# Design review: a minibinder against phosphoglycolate phosphatase

Target, phosphoglycolate phosphatase from Hyphomicrobiales: MPNDIRGTPQNWPSAVVFDLDGTLVDSSPDLTSSLADLLAERKLAPFSRLETIGFVGGGIALLVERALRARGVDFTADELAAAVDRYKTIYRGRLTEATRLYDGALAALDALKAQGISTAVCTNKTEALARGIIEGLGFADRIDVLIGGRPDRPLKPSPAPLLDALTQLGVERDDAVMVGDSNADVQCAKAAGVAVICVGFGYAHGPVRDLGANAIIDGYADYA

Starting binder, 64 residues: MRRRRTEEDIKRFFLRLAKNKYRQLTGKNPEDASDEEVFEVVRKESERPGSFLTFDKEILELLR

Modelled complex:
């Protein structure tokens, strides 16, 4: 219908909510180098990029905890908190040195914006760090809402951060789709009653088809 | 103002994804195929054990 182009949107969805790490951006090189520096301060051997990806998805604190446990380190809660704070400081200094948008991600965000579809990022990554990546890679104007990790908010797989994103967008759960790469994303979306697509190129810790998403895509080229 | 979604609108969205997978799987232009041919190719791949590319049962039923 010609009238559908009067700035008119898709009939569905009204919003797309993306995970960040492993979905929009490949952050694994900077996560890996930051982890290597943290471990070197403690005289511990570094992990490869692929090993580091195995620690990703539950937020920065869990990444650090997993890495220390994988090196056989015992720690108190206070010692872990200090290591997490140190990691965040190191990582904050290199958020976009090697981190890049996945191929086609920017074009997909531009296509959504051109169609009048609202966008959000919903990530377990610390919100300030996520904002630093989004701003530093220059796509902040394509993201209407950012929901990142905070101490006073549940993380995925809780549906709470996704529902918060949709509330801020003014979009109903039946009118949204989530795009992610991991079990946390799929379980979050299912608990929220939101359709979910997984990317096949992200940080899943096992076969992507076993995550239970409604669909899997292998690139952004024909997504829109 | 946003229009109420229908099952057909949702089907249209996922059909576009299915056509992309059809092209990837067959090398053929999905616009030269019937929607039924696209569906059958995608269904067979989605049901294949070990397939990386899949739609779940809910989406396959929607596309039927």
């Amino acid at each position: 219908m010609p009238n559908d182009i009067r700035g008119t949107p898709q009939n569905w969805p009204s919003a797309v909510v993306f995970d960040l790490d492993g979905t929009l951006v490949d952050s694994s090189p900077d996560l890996t180098s930051s982890l290597a520096d943290l471990l070197a301060e403690r005289k511990l051997a570094p992990f490869s990029r692929l090993e580091t990806i195995g620690f990703v998805g539950g937020g920065i604190a869990l990444l650090v905890e997993r890495a220390l446990r994988a090196r056989g380190v015992d720690f108190t809660a206070d010692e872990l908190a200090a290591a997490v704070d140190r990691y965040k400081t190191i990582y904050r200094g290199r958020l976009t040195e090697a981190t890049r948008l996945y191929d086609g991600a920017l074009a997909a965000l531009d296509a959504l914006k051109a169609q009048g579809i609202s966008t959000a990022v919903c990530t377990n990554k610390t919100e300030a760090l996520a904002r630093g990546i989004i701003e530093g890679l220059g796509f902040a104007d394509r993201i209407d809402v950012l929901i990142g990790g905070r101490p006073d908010r549940p993380l995925k797989p809780s549906p709470a951060p996704l529902l918060d994103a949709l509330t801020q967008l003014g979009v109903e759960r039946d009118d949204a789709v989530m795009v992610g790469d991991s079990n946390a994303d799929v379980q979050c979306a299912k608990a929220a009653g939101v359709a979910v697509i997984c990317v096949g190129f992200g940080y899943a810790h096992g076969p992507v088809r076993d995550l239970g998403a409604n669909a899997i895509i292998d690139g952004y080229a024909d997504y829109a | 103002m946003r229009r109420r979604r229908t099952e057909e609108d949702i089907k249209r969205f996922f059909l576009r994804l299915a056509k992309n997978k059809y092209r990837q799987l067959t090398g053929k232009n999905p616009e030269d195929a019937s929607d039924e041919e696209v569906f059958e190719v995608v269904r067979k791949e989605s049901e294949r054990p070990g397939s990386f590319l899949t739609f779940d049962k809910e989406i396959l039923e929607l596309l039927r």

## The site

The site combined the target's N-terminal loop, around Asn11 and Trp12, with its C-terminal stretch from Arg209 to Tyr223. The binder's first helix laid Ile10, Phe13 and Phe14 against target Trp12, and Leu17 against target Tyr223. A short binder strand and the following loop paired with the target's backbone at Ile216 and Asn214, while the backbones of binder Ser46 and Ser51 hydrogen-bonded to target Arg209.

No experiment stands behind these structures or outcomes; all are computed predictions. Each step mutated the working design, meaning the best one so far.

## The first helix and the strand pairing

Step 1, R16P/K21R/R48M, was far inferior to the starting design by the score. Binder Arg16 had only grazed target Gln10 and Ala224, Arg48 had grazed target Arg209, and Lys21 had no stable partner. The variant could not be placed reliably. Proline may have disrupted the first helix, though its effect was not isolated.

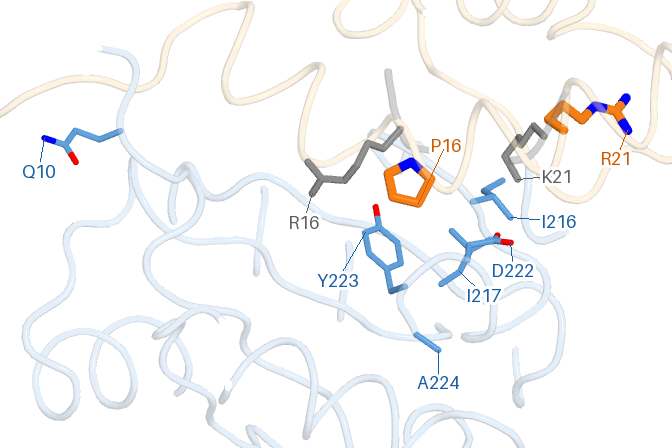
R16P and K21R near target Gln10, Ile216 and Tyr223, with old side chains gray, new ones orange and target residues blue. Each close-up shows one of several predicted models, with close polar atoms joined by dashes; only those that persist from model to model count as bonds in the text.

Step 2, D56S, scored about level with the working design and was not kept. Serine gave up the aspartate's side-chain hydrogen bond to target Asn214 but preserved the backbone pairing and packing, and binder Phe14 gained contact with the same asparagine. The carboxylate therefore appeared dispensable.

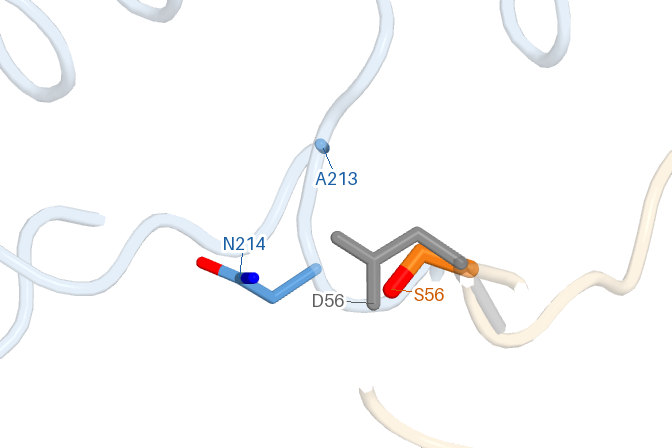
D56S beside target Ala213 and Asn214.

In step 3, F13Y/T54N/F55D proved far inferior. Binder Phe13 had nestled among target Trp12, Pro13, Ile197 and Tyr223, while Thr54 and Phe55 had covered target Ile216 and Ala215. No dependable binding mode emerged afterward. Each mutation brought more polarity to a largely nonpolar contact, a plausible cost that could not be assigned to any one of them.

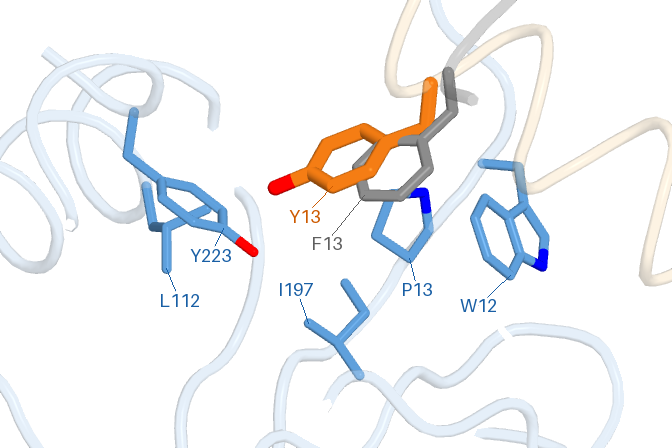
F13Y among target Trp12, Pro13, Leu112, Ile197 and Tyr223.

Step 4, I10E, left the score essentially unchanged, and Ile10 stayed. Glutamate rested against target Trp12 as isoleucine had, presumably using its methylene groups while leaving its charge in solvent.

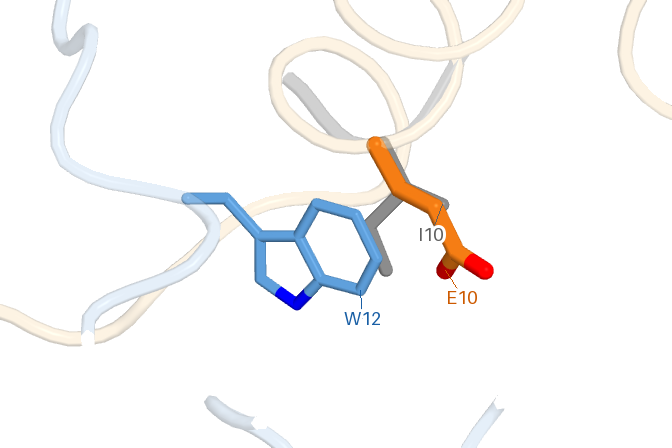
I10E next to target Trp12.

Step 5, F14Y, was superior by the score and became the working design. The ring stayed on target Trp12 but no longer lay against target Ala215, and binder Arg5 gained a salt bridge to target Asp175. The new hydroxyl had no evident hydrogen-bond partner on the target, so the benefit may have come from a small shift in how the helix sat.

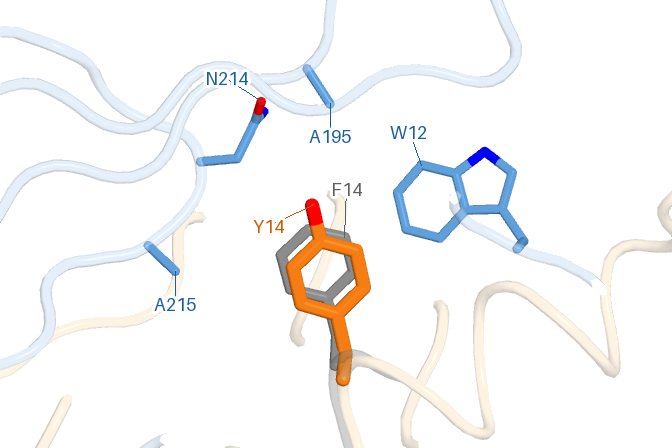
F14Y with target Trp12, Ala195, Asn214 and Ala215.

R5P/F55M/D56G, step 6, gave an inferior design. Proline still touched target Trp12 but could not replace Arg5's salt bridges to target Asp174 and Asp175. Binder Met55 only brushed target Ala215, and Gly56 kept just the backbone bond to target Asn214. Packing was also lost at binder Arg3 and Thr54, so either end of the interface could have been responsible.

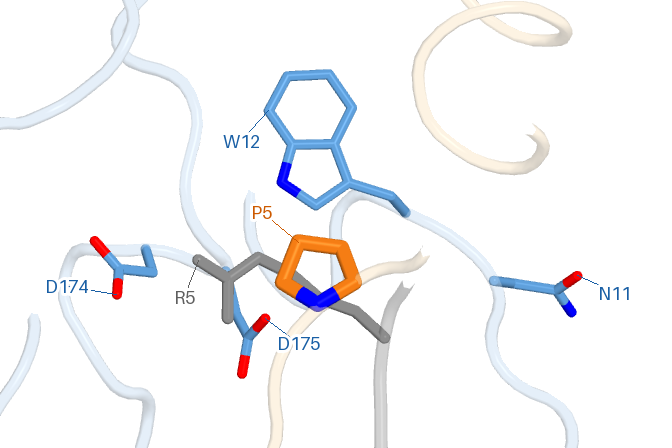
R5P near target Asn11, Trp12, Asp174 and Asp175.

## Around target Asp218 and Asp222

Step 7 introduced K21Y/F52H, which was superior by the score and was carried forward. Where binder Lys21 had only skimmed target Ile216 and Asp218, tyrosine hydrogen-bonded to the Ile216 backbone. Binder His52, like the phenylalanine before it, made only light contact. Binder Arg48 gained a backbone bond to target Arg209, while Thr54 lost its packing on target Ile216. The tyrosine's new bond was a likely contributor, but neither mutation was tested alone.

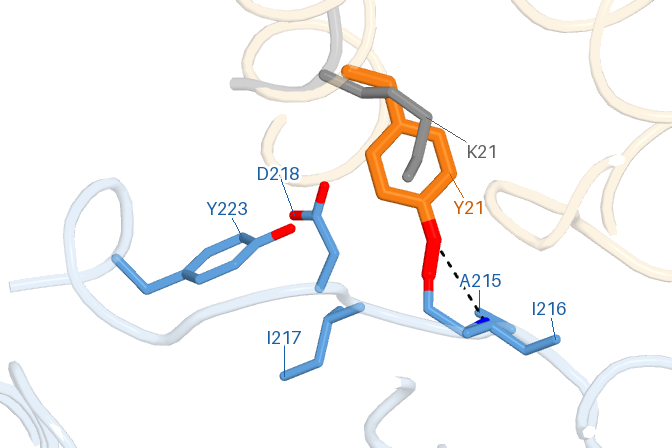
K21Y alongside target Ala215, Ile216, Ile217 and Asp218.

Step 8, L15R/R16Y, came out inferior. Binder position 15 had no lasting target contact with either side chain, while Tyr16 traded a glancing contact with target Gln10 for packing on target Asp4 and Ile5. The contacts did not explain the decline.

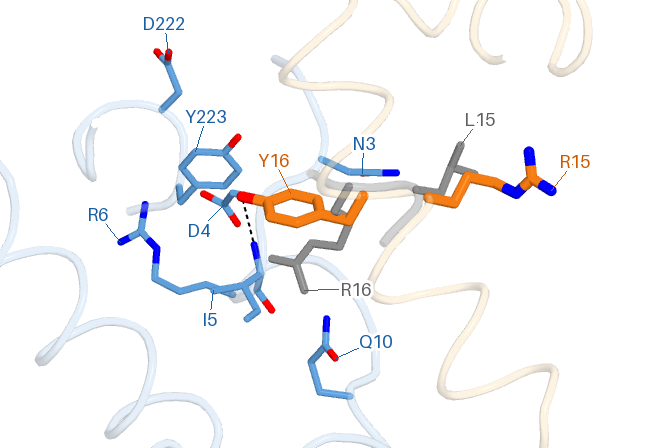
L15R and R16Y with target Asp4, Ile5, Gln10 and Asp222.

The score for step 9, Q24E/R48Q/L53V, was also inferior. Binder Gln24 had hydrogen-bonded to target Asp222, whereas glutamate put a negative charge near target Asp218. The shorter Val53 lost leucine's packing on that aspartate. Binder Gln48 kept the backbone bond to target Arg209, but Ser51 lost its own. Repulsion and lost contacts may both have contributed.

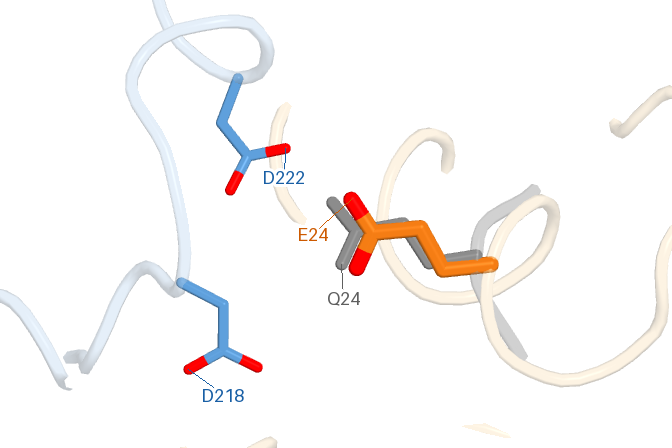
Q24E near target Asp218 and Asp222.

Step 10, Q24E/L53V/K57P, was far inferior to the working design. Binder Glu24 lost the bond to target Asp222, and Val53 left target Asp218 for a faint contact with Arg209. A new bond from binder Tyr21 to the target's Ile217 backbone did not compensate. Position 57 had no regular target contact before or after, so any harm from proline was probably indirect, through the binder's third helix.

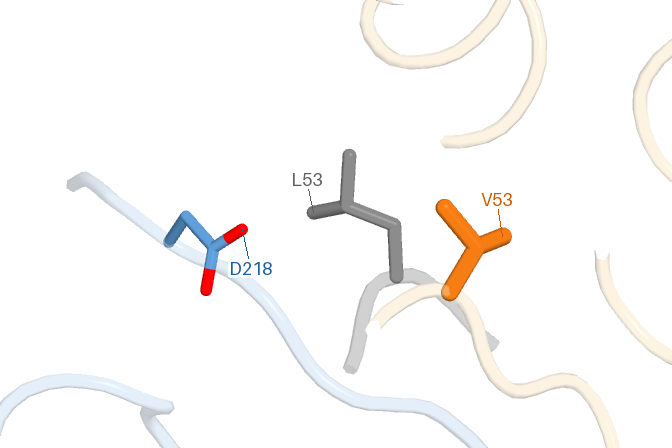
L53V beside target Asp218.

## The binder's N-terminal end

With R5V/S46R, step 11 produced a far inferior score. Binder Arg5 had packed against target Trp12 and formed salt bridges with Asp174 and Asp175, and binder Ser46 had held target Arg209 through its backbone. The variant had no trustworthy placement. Valine could not supply the salt bridges, and Arg46 may have repelled the target's arginine.

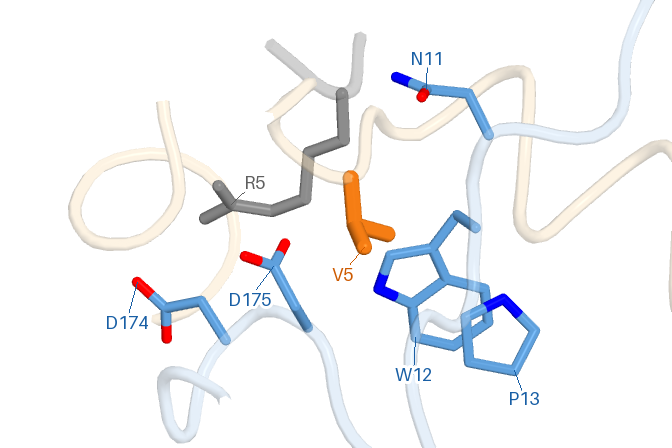
R5V, laid onto the earlier design's pose, with target Trp12, Asp174 and Asp175.

Step 12, R5M alone, was likewise far inferior. Methionine kept none of arginine's contacts with target Trp12, Asp174 or Asp175. Together with the proline and valine variants, this suggested that the design at this stage relied on arginine's charge and hydrogen bonding, which a long nonpolar chain could not provide.

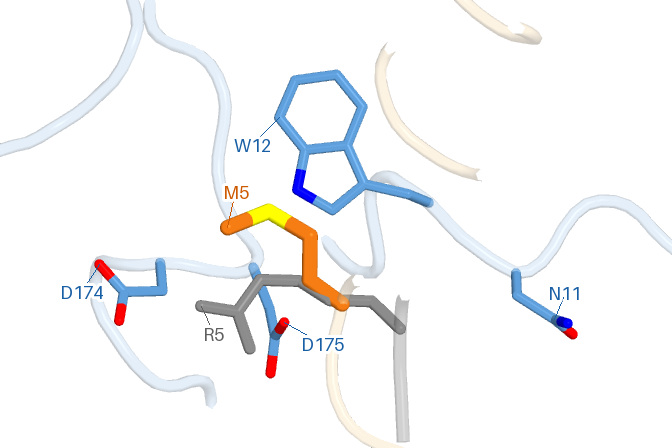
R5M with target Asn11, Trp12, Asp174 and Asp175.

## The target's C-terminal strand and flanking loops

Step 13 combined N20H/R48Q/K57P and was far inferior by the score. Binder Asn20 had hydrogen-bonded to the backbone of target Asp222 and touched Tyr223, while the binder's Arg48 backbone had held target Arg209. The new complex was too uncertain to interpret. As in step 10, the helical proline was a suspect, though unproven.

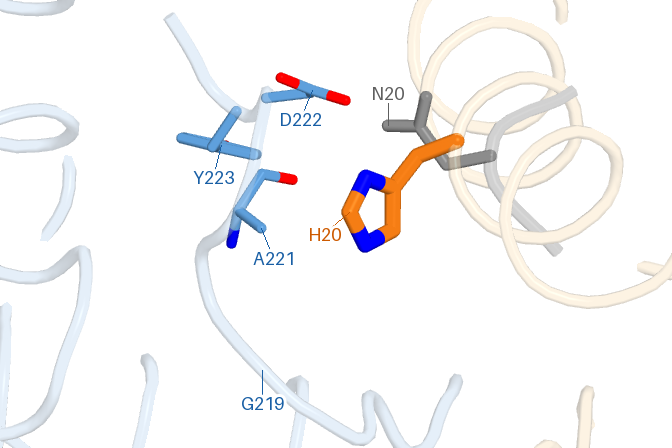
N20H near target Gly219, Ala221, Asp222 and Tyr223.

Q24R/R48Q/D56L, in step 14, was far inferior too. The original binder residues had bonded to target Asp222, Arg209 and Asn214, respectively, and the variant found no convincing position. Arginine might have been expected to suit the acidic surroundings of position 24, but any such benefit was invisible in this combination.

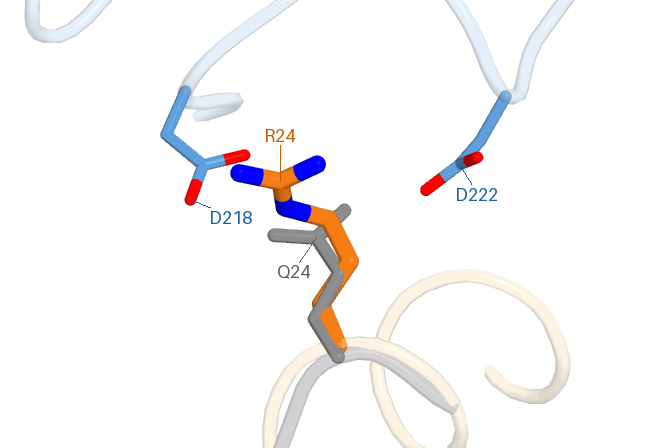
Q24R, overlaid on the earlier design's pose, near target Asp218 and Asp222.

Step 15, F55T/D56L, again yielded a far inferior design. It removed the binder ring covering target Ala215 and the polar side chain bonded to target Asn214, and no reliable complex was predicted. Since serine had been tolerated at position 56, leucine may have been too bulky or nonpolar there, although losing Phe55 could equally have been the cause.

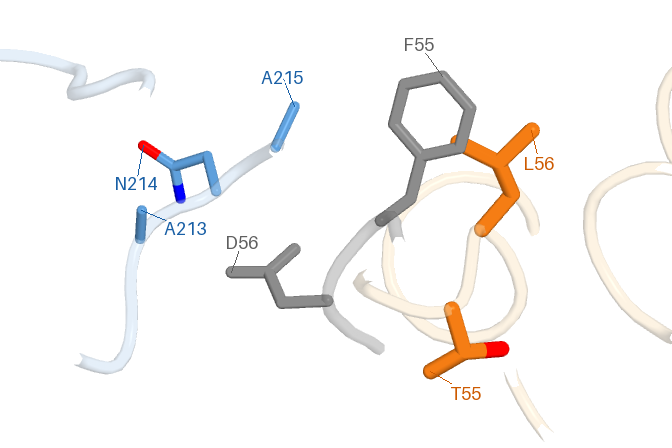
F55T and D56L, laid onto the earlier design's pose, with target Ala213, Asn214 and Ala215.

Step 16, N20H/S51A/L53V, was superior by the score and replaced the working design. Binder His20 gave up asparagine's hydrogen bond and lay against target Ala221 and Asp222. Ala51 lost the backbone bond to target Arg209, and Val53 left target Asp218 to brush Ile216 and Ile217. Binder Arg5 also let go of target Asp174.

The gains lay at unmutated binder positions: Tyr21 now bonded to the side chain and backbone of target Asp218, and His52 paired with that residue backbone to backbone. This rearrangement plausibly outweighed the losses. N20H and L53V had both appeared in inferior variants, a reminder that a combination's result need not describe each member.

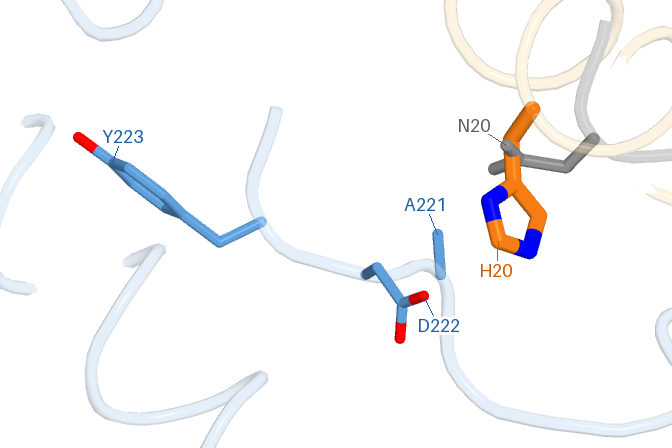
N20H beside target Ala221, Asp222 and Tyr223.

In step 17, R16K/H52Y/D56L was far inferior to that design. Binder Arg16 had been peripheral, but His52 and Asp56 had held target Asp218 and Asn214 at either end of the strand pairing. The variant could not be positioned with confidence, perhaps because both ends were disturbed together.

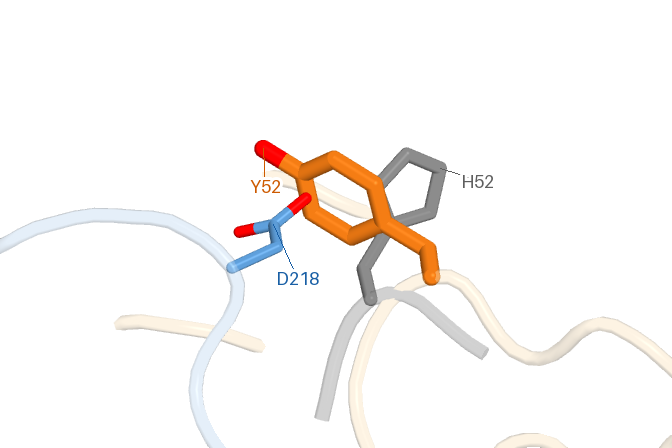
H52Y, overlaid on the earlier design's pose, beside target Asp218.

Step 18, H52N/T54N, scored as far inferior. Binder Asn54 preserved threonine's backbone pairing and packing with target Ile216, but Asn52 lost the histidine's hold on target Asp218. Binder Tyr21 also left that aspartate and returned to the target's Ile216 backbone, although binder Gln24 gained a bond to Asp218. The contacts pointed toward position 52 without isolating it.

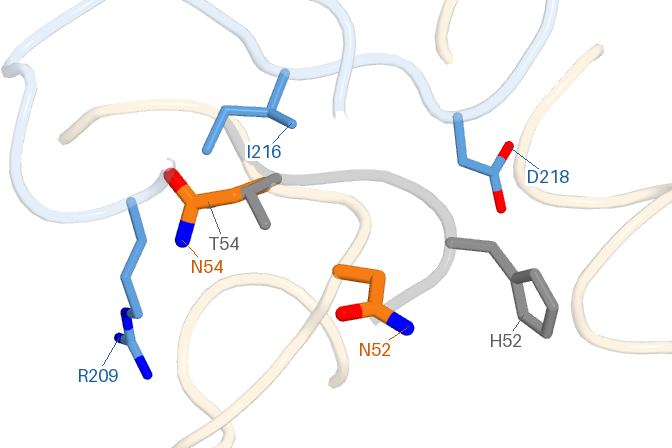
H52N and T54N with target Arg209, Ile216 and Asp218.

## The interface as a whole

The best design came from step 16, carried F14Y/N20H/K21Y/S51A/F52H/L53V, and was far superior to the start by the score, with a confidently predicted interface.

Final binder: MRRRRTEEDIKRFYLRLAKHYYRQLTGKNPEDASDEEVFEVVRKESERPGAHVTFDKEILELLR

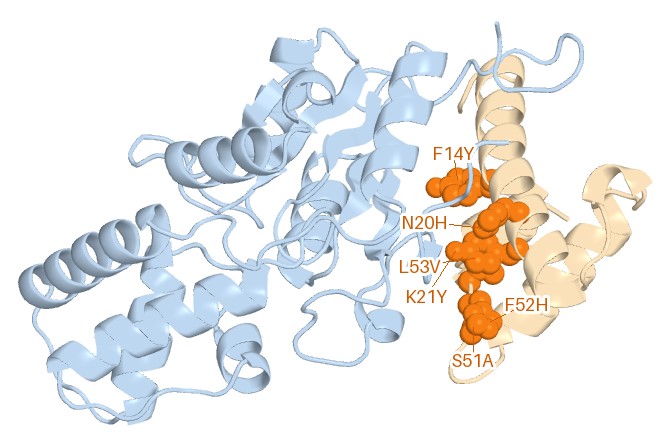
The final complex, with the target pale blue, the binder pale orange and side chains that differ from the start as orange spheres.

The predictions favored a binder with a largely nonpolar helix face: Phe13 against target Trp12, Pro13 and Ile197, Leu17 against target Ile217, and tyrosine in preference to phenylalanine at position 14. Beside it, they favored backbone pairing from binder positions 52, 54 and 56 to target Asp218, Ile216 and Asn214, with Phe55 covering target Ala215. The hydrogen-bonding rings of binder Tyr21 and His52 suited target Asp218, while the binder backbone at positions 46 and 48 held target Arg209.

Binder position 10 accepted glutamate, and position 56 accepted a small polar residue, aspartate or serine. Arginine remained the safest choice at position 5, although it was not among the final design's main contacts. The predictions disfavored nonpolar replacements there and, on evidence from combined mutations only, helical prolines, more polar residues at 13 and 55, glutamate at 24, leucine at 56 and replacement of His52.